Fitting a minibinder to an NlpC/P60 domain

A surface that mixes arginines, aromatic rings and exposed backbone asks several things of a binder at once: to complement charge, to cover nonpolar atoms, and to replace the hydrogen bonds that water supplied. Such is the site considered here, on a bacterial NlpC/P60 domain-containing protein. All structures and binding changes below are computational predictions, not experimental observations.

Target sequence: MTEISTAADGAPAARVVRLAEAWLGTPYRHQGSRKSVGCDCLGLVRGVWRDLYGEEPERPAPYAVDWVLDRSGERLLEAAGRHLVASECRRPEPGSVVLFRWRNRLPASHCGIVDGGGRLIHAYDGSAVVRSAMPEPWMRRIAGIFQFPEDVR

Starting binder sequence: SLSEEIIEELKNIAAELKGNKNIKKALGMYLFPHFTDDDNLSDEEFEEKIKEMLEAVDEFMKEYLQ

Modelled complex:
Amino acid sequence: MTEISTAADGAPAARVVRLAEAWLGTPYRHQGSRKSVGCDCLGLVRGVWRDLYGEEPERPAPYAVDWVLDRSGERLLEAAGRHLVASECRRPEPGSVVLFRWRNRLPASHCGIVDGGGRLIHAYDGSAVVRSAMPEPWMRRIAGIFQFPEDVR
Amino acid sequence: SLSEEIIEELKNIAAELKGNKNIKKALGMYLFPHFTDDDNLSDEEFEEKIKEMLEAVDEFMKEYLQ
């Protein structure tokens, strides 16, 4: 069986957006990744991955990915580079995973998924999964833009 | 003073988080890049911007969220 997909499944971006929107309102929980129960910013991205593909990737083992933000090197950015496809666009597009670095000398420490209107769906520490704008100060803090792969091995 | 566009976004975030005990933190995190949008801030200047941000959150909550 060969191809696919130009049909009811829509573009991968539209499916990513619909899945990410189902997480809105999920309470924040450090290291969580359970829709409506609790997640952190990485947990949201992992949750949408599972919603897309049925399971997290087997190689290179995202099951062992540790979320270590503050004093480790670029662990979030490196994990994104291992499991997602780096975008060549300079602008975040719907369905993209966007990573943020709040100061140049610190590692990237936050991420979210861009919705159909260009807003960010993300889980913020101490809150929940929300939708918020990405005005210029936020855009200037983007450390990387990635896409979910169209096909998982 | 915060622009009308920023105030509207803070209202949207607050509405999505109605009842959340950490709503103040979420508002602060949204405003964080708005106040620290300068790559050349010293650590002292950076901390001063954070204080200004927290004051803005307090004023927003007092005026709009009661």
């Amino acid at each position: 069986m060969t191809e696919i997909s130009t049909a009811a499944d829509g573009a991968p971006a539209a499916r990513v957006v619909r899945l990410a929107e189902a997480w809105l309102g999920t309470p924040y929980r450090h290291q969580g990744s359970r829709k409506s129960v609790g997640c952190d910013c990485l947990g949201l991205v992992r949750g949408v991955w599972r919603d897309l593909y049925g399971e997290e990737p087997e190689r290179p083992a995202p099951y062992a990915v540790d979320w270590v933000l503050d004093r480790s090197g670029e662990r979030l950015l490196e994990a994104a580079g291992r499991h997602l496809v780096a975008s060549e666009c300079r602008r975040p597009e719907p369905g993209s995973v966007v990573l943020f670095r709040w100061r140049n000398r610190l590692p990237a420490s936050h991420c979210g998924i861009v919705d159909g209107g260009g807003r960010l769906i993300h889980a913020y520490d101490g809150s929940a999964v929300v939708r918020s704008a990405m005005p210029e100060p936020w855009m200037r803090r983007i450390a990387g833009i990635f896409q979910f792969p169209e096909d998982v091995r | 003073s915060l622009s009308e566009e920023i105030i509207e976004e803070l209202k949207n975030i607050a509405a999505e988080l109605k009842g959340n005990k950490n709503i103040k933190k979420a508002l602060g995190m949204y405003l964080f890049p708005h106040f620290t949008d300068d790559d050349n801030l010293s650590d002292e200047e950076f901390e001063e911007k954070i204080k200004e941000m927290l004051e803005a959150v307090d004023e927003f909550m007092k005026e709009y969220l009661q």

The binder has 66 residues, so any residue numbered above 100 is the target's. Helix 1 lies along the target strand around V130, helix 2 meets Y124, W102 and W138, and the following loop and helix 3 face R140, R141, R103 and R105. Each mutant is compared with the template, the best design so far, which is initially the starting sequence.

T36E, in the loop after helix 2, comes out behind in the prediction. The glutamate keeps threonine's backbone hydrogen bond to R141 and adds a salt bridge, but the binder's D39 loses its own bridge to that arginine. Contacts of F32 with W102 and D37 with P137 also disappear. The new charge seems to displace an existing partner.

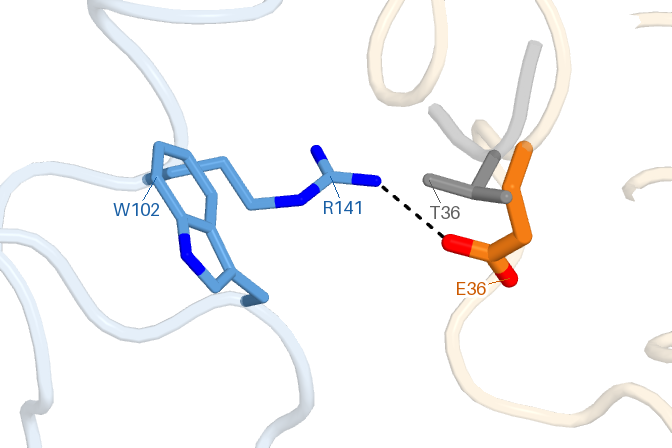
T36E beside target W102 and R141, with the old side chain gray, the new one orange and target residues blue. Only one of the repeated predictions is pictured each time, with dashes for its possible hydrogen bonds; only those that persist from model to model count as bonds in the text.

With F46A, in helix 3, predicted binding is essentially unchanged. Phenylalanine rests against R103, whereas alanine hardly reaches it, so the ring appears dispensable in this template.

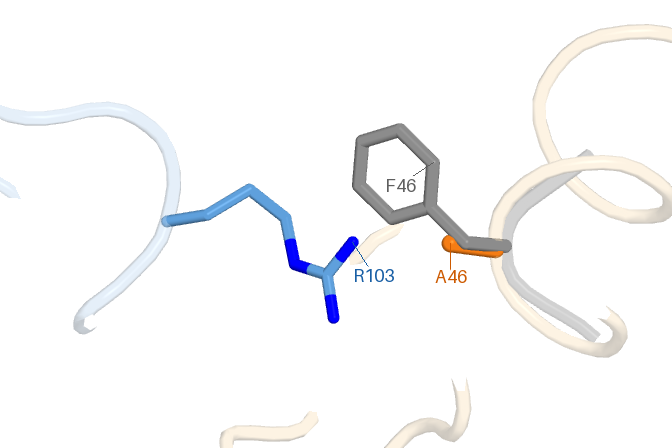
F46A with target residue R103.

The loop change D39P is inferior by the score. Aspartate's salt bridge with R141 gives way to a glancing contact between proline and N104. The missing charge is a plausible cause, though proline also restricts the backbone, and this mutant cannot separate the two effects.

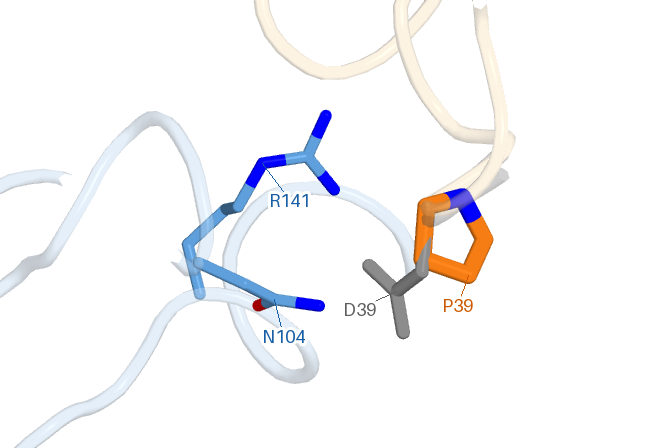
D39P with target residues N104 and R141.

F32H, in helix 2, is expected to be a stronger binder and becomes the template. Both rings lie against the target's W102, so the contacts do not explain the gain. Histidine is smaller and more polar, which might suit a position partly exposed to water.

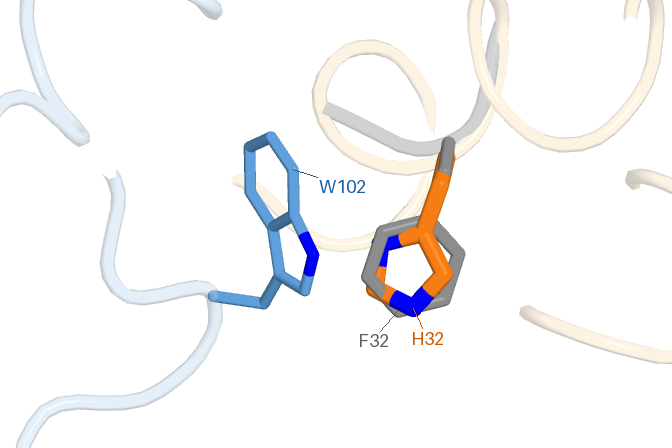
F32H next to target W102.

Predicted binding is greatly reduced by D43H, in helix 3. Aspartate forms salt bridges with both R103 and R105, while the histidine mutant cannot be placed reliably on the target. A mostly neutral ring is probably a poor substitute for a carboxylate shared by neighboring positive charges.

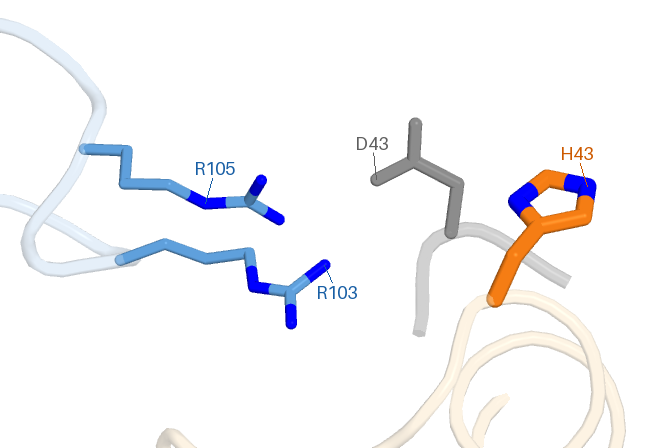
D43H with target arginines R103 and R105.

F46K comes out far behind in the prediction. The template's phenylalanine leans on R103, but the mutant's binding arrangement is uncertain. Since alanine was tolerated, albeit before F32H, losing the ring may not be the whole cause; a positive charge beside the arginine plausibly adds repulsion.

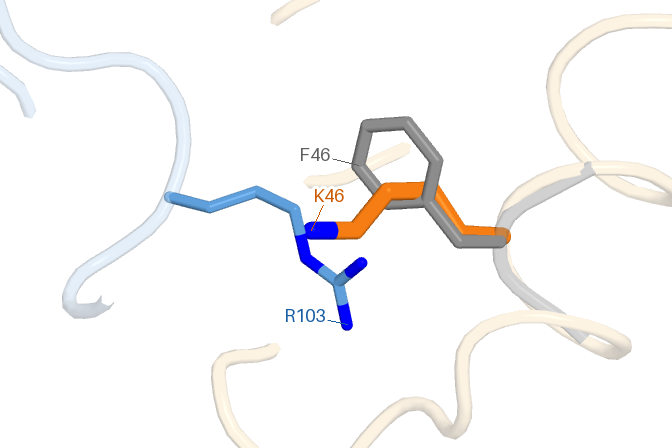
F46K laid onto the template's pose, beside target R103.

A26R, in helix 2, is expected to be a much weaker binder. Alanine's methyl group sits against Y124, and with arginine there is no dependable model of the complex. A long, charged side chain may simply not fit where the helix approaches the tyrosine so closely.

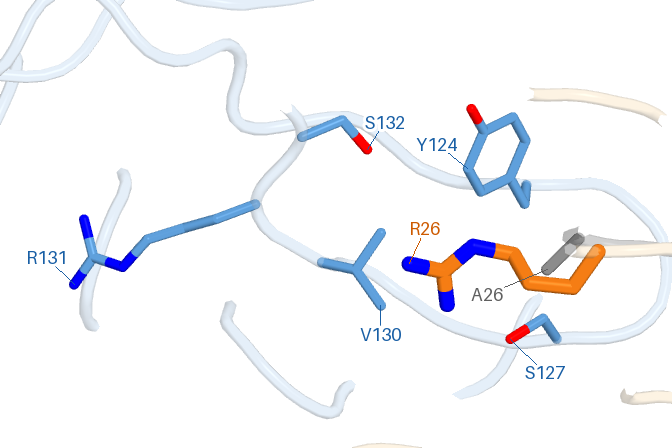
A26R among target Y124, S127, V130, R131 and S132.

By the score, F46T is far inferior. It removes the ring that meets R103 and leaves the binder's placement unresolved. Threonine is uncharged, so repulsion cannot be the reason. It branches at the beta carbon, next to the backbone, and may unsettle helix 3 in a way that helix-friendly alanine does not.

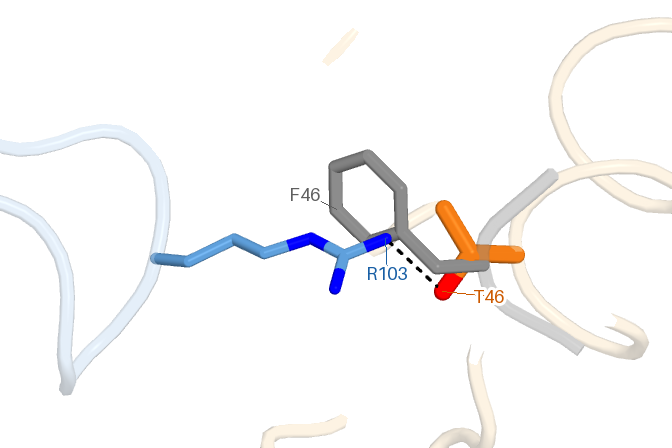
F46T near target R103.

F46Y improves predicted binding and joins F32H in the template. Tyrosine lies against R103 just as phenylalanine does, with no new contact to account for the gain. An aromatic face can interact favorably with arginine's flat, charged end, and the hydroxyl may better suit the polar surroundings. A position that tolerates alanine can thus still have something to offer.

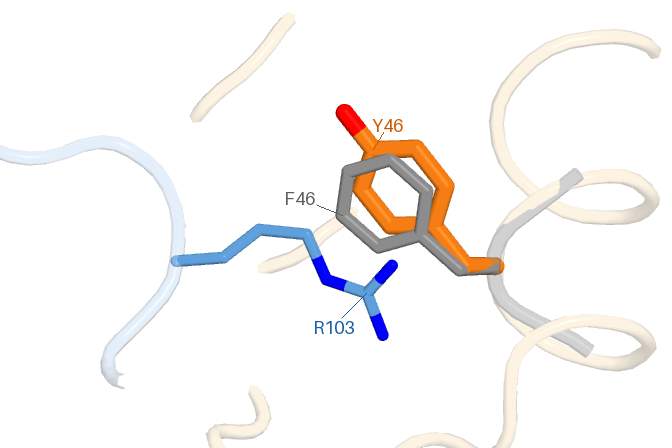
F46Y alongside target R103.

E9W, in helix 1, falls far behind in the prediction. Tryptophan keeps the hydrogen bond to the A133 backbone and reaches P135 and W138, but gives up the R119 salt bridge and the S132 contact. The binder's Y30 gains contacts with H122 and Y124, while E16 loses its hydrogen bond to R131 and L17 leaves A128. The bulky ring appears to shift helix 1 along the strand, at a cost the new contacts do not repay.

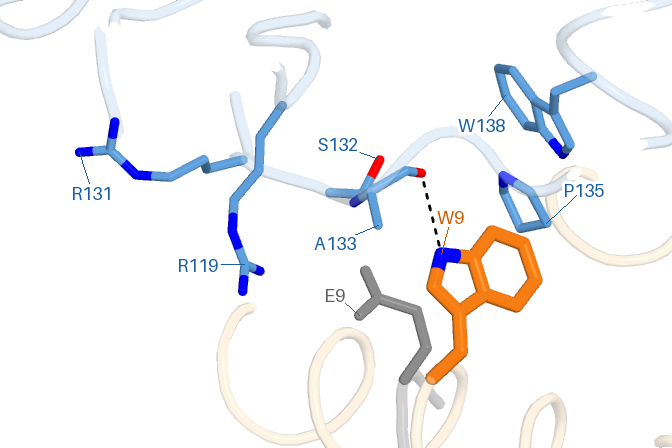
E9W with target R119, R131, S132, A133, P135 and W138.

A26V sharply reduces predicted binding. Valine still touches Y124, as alanine does, yet the binder's I13 parts from Y124, L17 parts from A128, and N20 loses its hydrogen bond to the S127 backbone. Even a little extra bulk on helix 2 seems to lever helix 1 and its adjoining loop away.

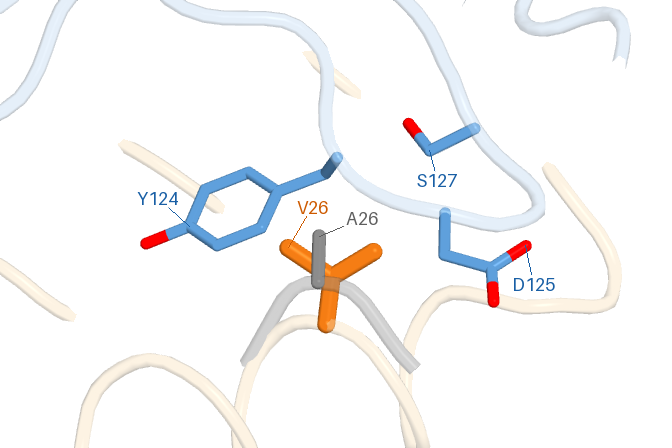
A26V with target Y124, D125 and S127.

A much weaker binder is expected from T36Q. The backbone hydrogen bond to R141 goes, glutamine only grazes R140 and R141, and the binder's D37 loses its salt bridge with R140. New contacts of M29 with H110 and P33 with R141 do not compensate. Both longer replacements disturb a neighboring aspartate, suggesting that threonine helps shape this loop.

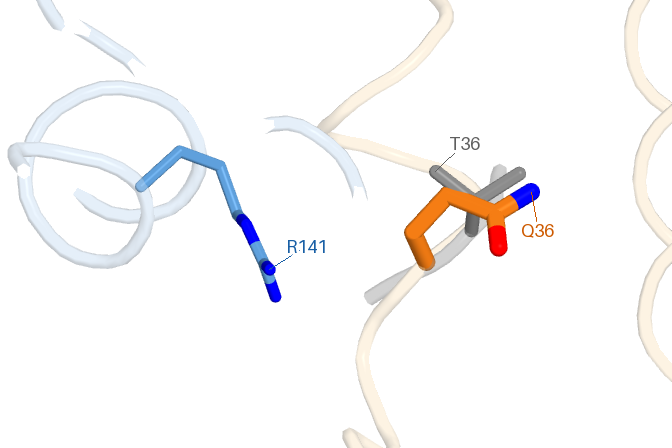
T36Q beside target R141.

E16Q, in helix 1, is superior by the score and is carried into the template. Like glutamate, glutamine contacts V130 and R131 and hydrogen-bonds to the R131 backbone. The binder's N12 now bonds to that backbone too, while H34 loses touch with P135. A neutral amide can both donate and accept hydrogen bonds and costs less to take out of water than a carboxylate, which may suit this strand.

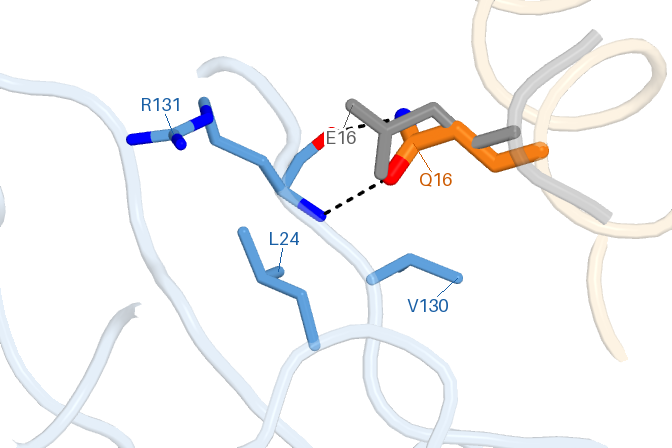
E16Q with target residues L24, V130 and R131.

E9D comes out about level in the prediction and is not kept. The shorter acid scarcely reaches R119 or A133, giving up glutamate's salt bridge and hydrogen bond. This suggests that tryptophan's penalty here owes more to its bulk than to the lost bridge.

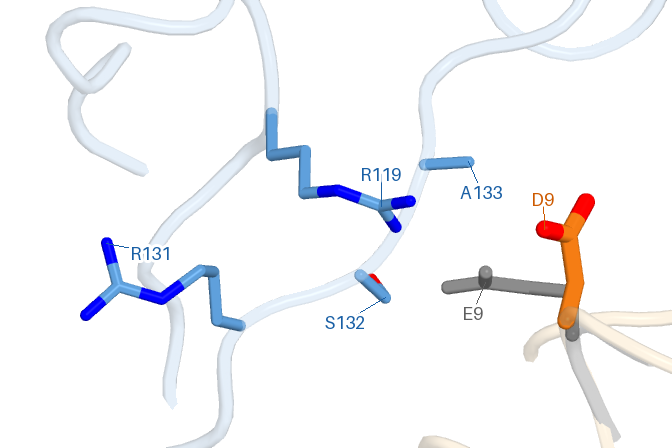
E9D with target R119, R131, S132 and A133.

Predicted binding holds steady with the loop change D37Q, and the template stays. The salt bridge with R140 is replaced by a backbone hydrogen bond to the same residue and a contact with P137. Either the exchange is even or the bridge contributes little, as is common for ion pairs exposed to water.

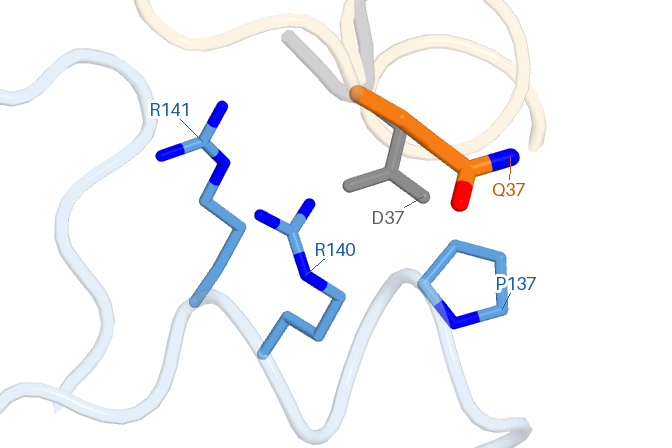
D37Q near target P137, R140 and R141.

I13D, in helix 1, is comparable to the template by the score and is set aside. Aspartate retains isoleucine's contacts with Y124 and S132 and hydrogen-bonds to both, while the binder's E9 loses its S132 contact and its bond to A133. These hydroxyl-bearing target residues may be what lets an acid stand in for a hydrophobic side chain.

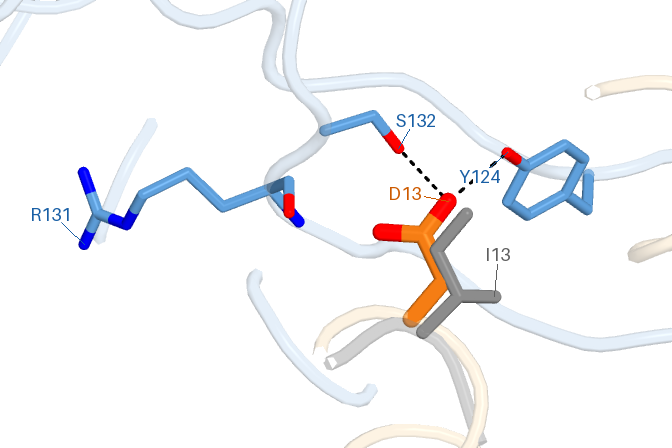
I13D with target Y124, R131 and S132.

N12D, also in helix 1, leaves predicted binding much the same and is not adopted. Asparagine's hydrogen bond to the R131 backbone is lost, and aspartate makes only marginal contact with R119 and R131. That bond is therefore unlikely to explain the benefit of E16Q by itself.

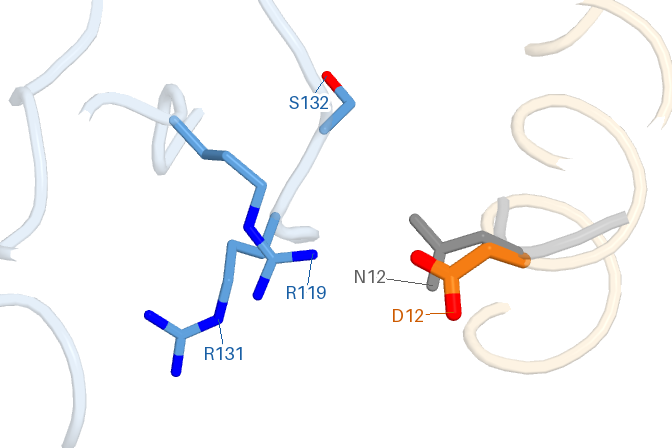
N12D with target R119, R131 and S132.

A26L comes out behind in the prediction. Leucine touches S127 as well as Y124, but the binder's I13, L17 and N20 lose the same contacts as with valine. Crowding is again the likely cause. The milder penalty may reflect leucine's greater ease in a helix than valine, and its lack of arginine's charge.

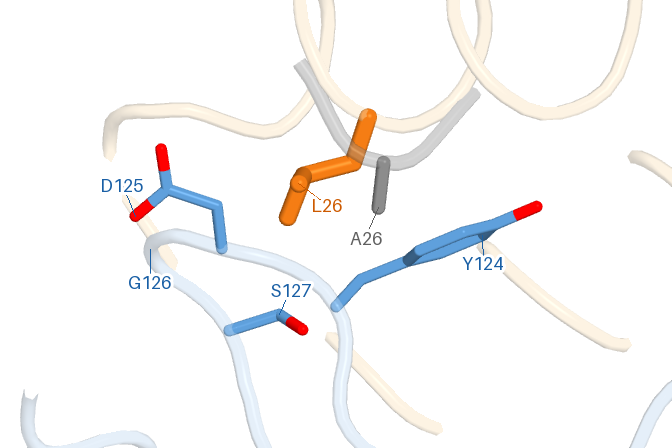
A26L with target Y124, D125, G126 and S127.

P33V, in helix 2, is expected to bind about as well as the template, which keeps its proline. Valine meets the same W102, P137 and W138. The binder's H34 gains contact with P135 and D37 with P137, while T36 loses its backbone hydrogen bond to R141. A compact nonpolar side chain seems sufficient here.

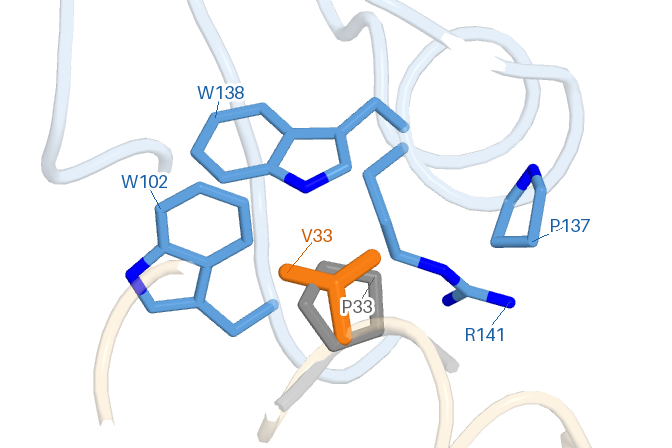
P33V among target W102, P137, W138 and R141.

The best design of the series combines F32H, F46Y and E16Q, and comes out far ahead of the start in the prediction, with a confidently modelled interface.

Final binder sequence: SLSEEIIEELKNIAAQLKGNKNIKKALGMYLHPHFTDDDNLSDEEYEEKIKEMLEAVDEFMKEYLQ

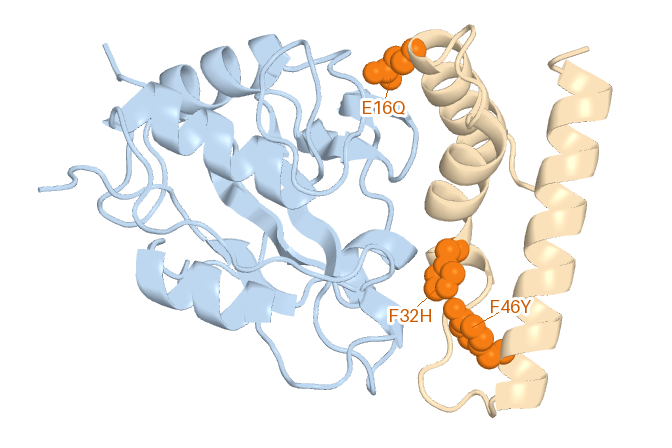
The whole final complex, with the target pale blue, the binder pale orange and the side chains changed by E16Q, F32H and F46Y as orange spheres.

The predictions favor a binder that sits close against the target's Y124 and the adjoining strand. That means alanine at binder position 26, where every larger side chain tried does worse, and glutamine over glutamate at 16, facing the R131 backbone. At the target's R103 and R105, they favor aspartate at 43 and tyrosine at 46. Near R141 they favor threonine at 36 and aspartate at 39. Position 33 covers W102 and W138 with either proline or valine, and histidine is preferred to phenylalanine at 32, although it is not among the final interface contacts.

Binder positions 9, 12, 13 and 37 each accept a polar replacement with little predicted effect, so not every modelled salt bridge or hydrogen bond needs preserving. What the predictions disfavor is bulk at 9 or 26, longer side chains at 36, proline at 39, histidine at 43, and lysine or threonine at 46. On this surface, an added contact tends not to pay when it dislodges those around it.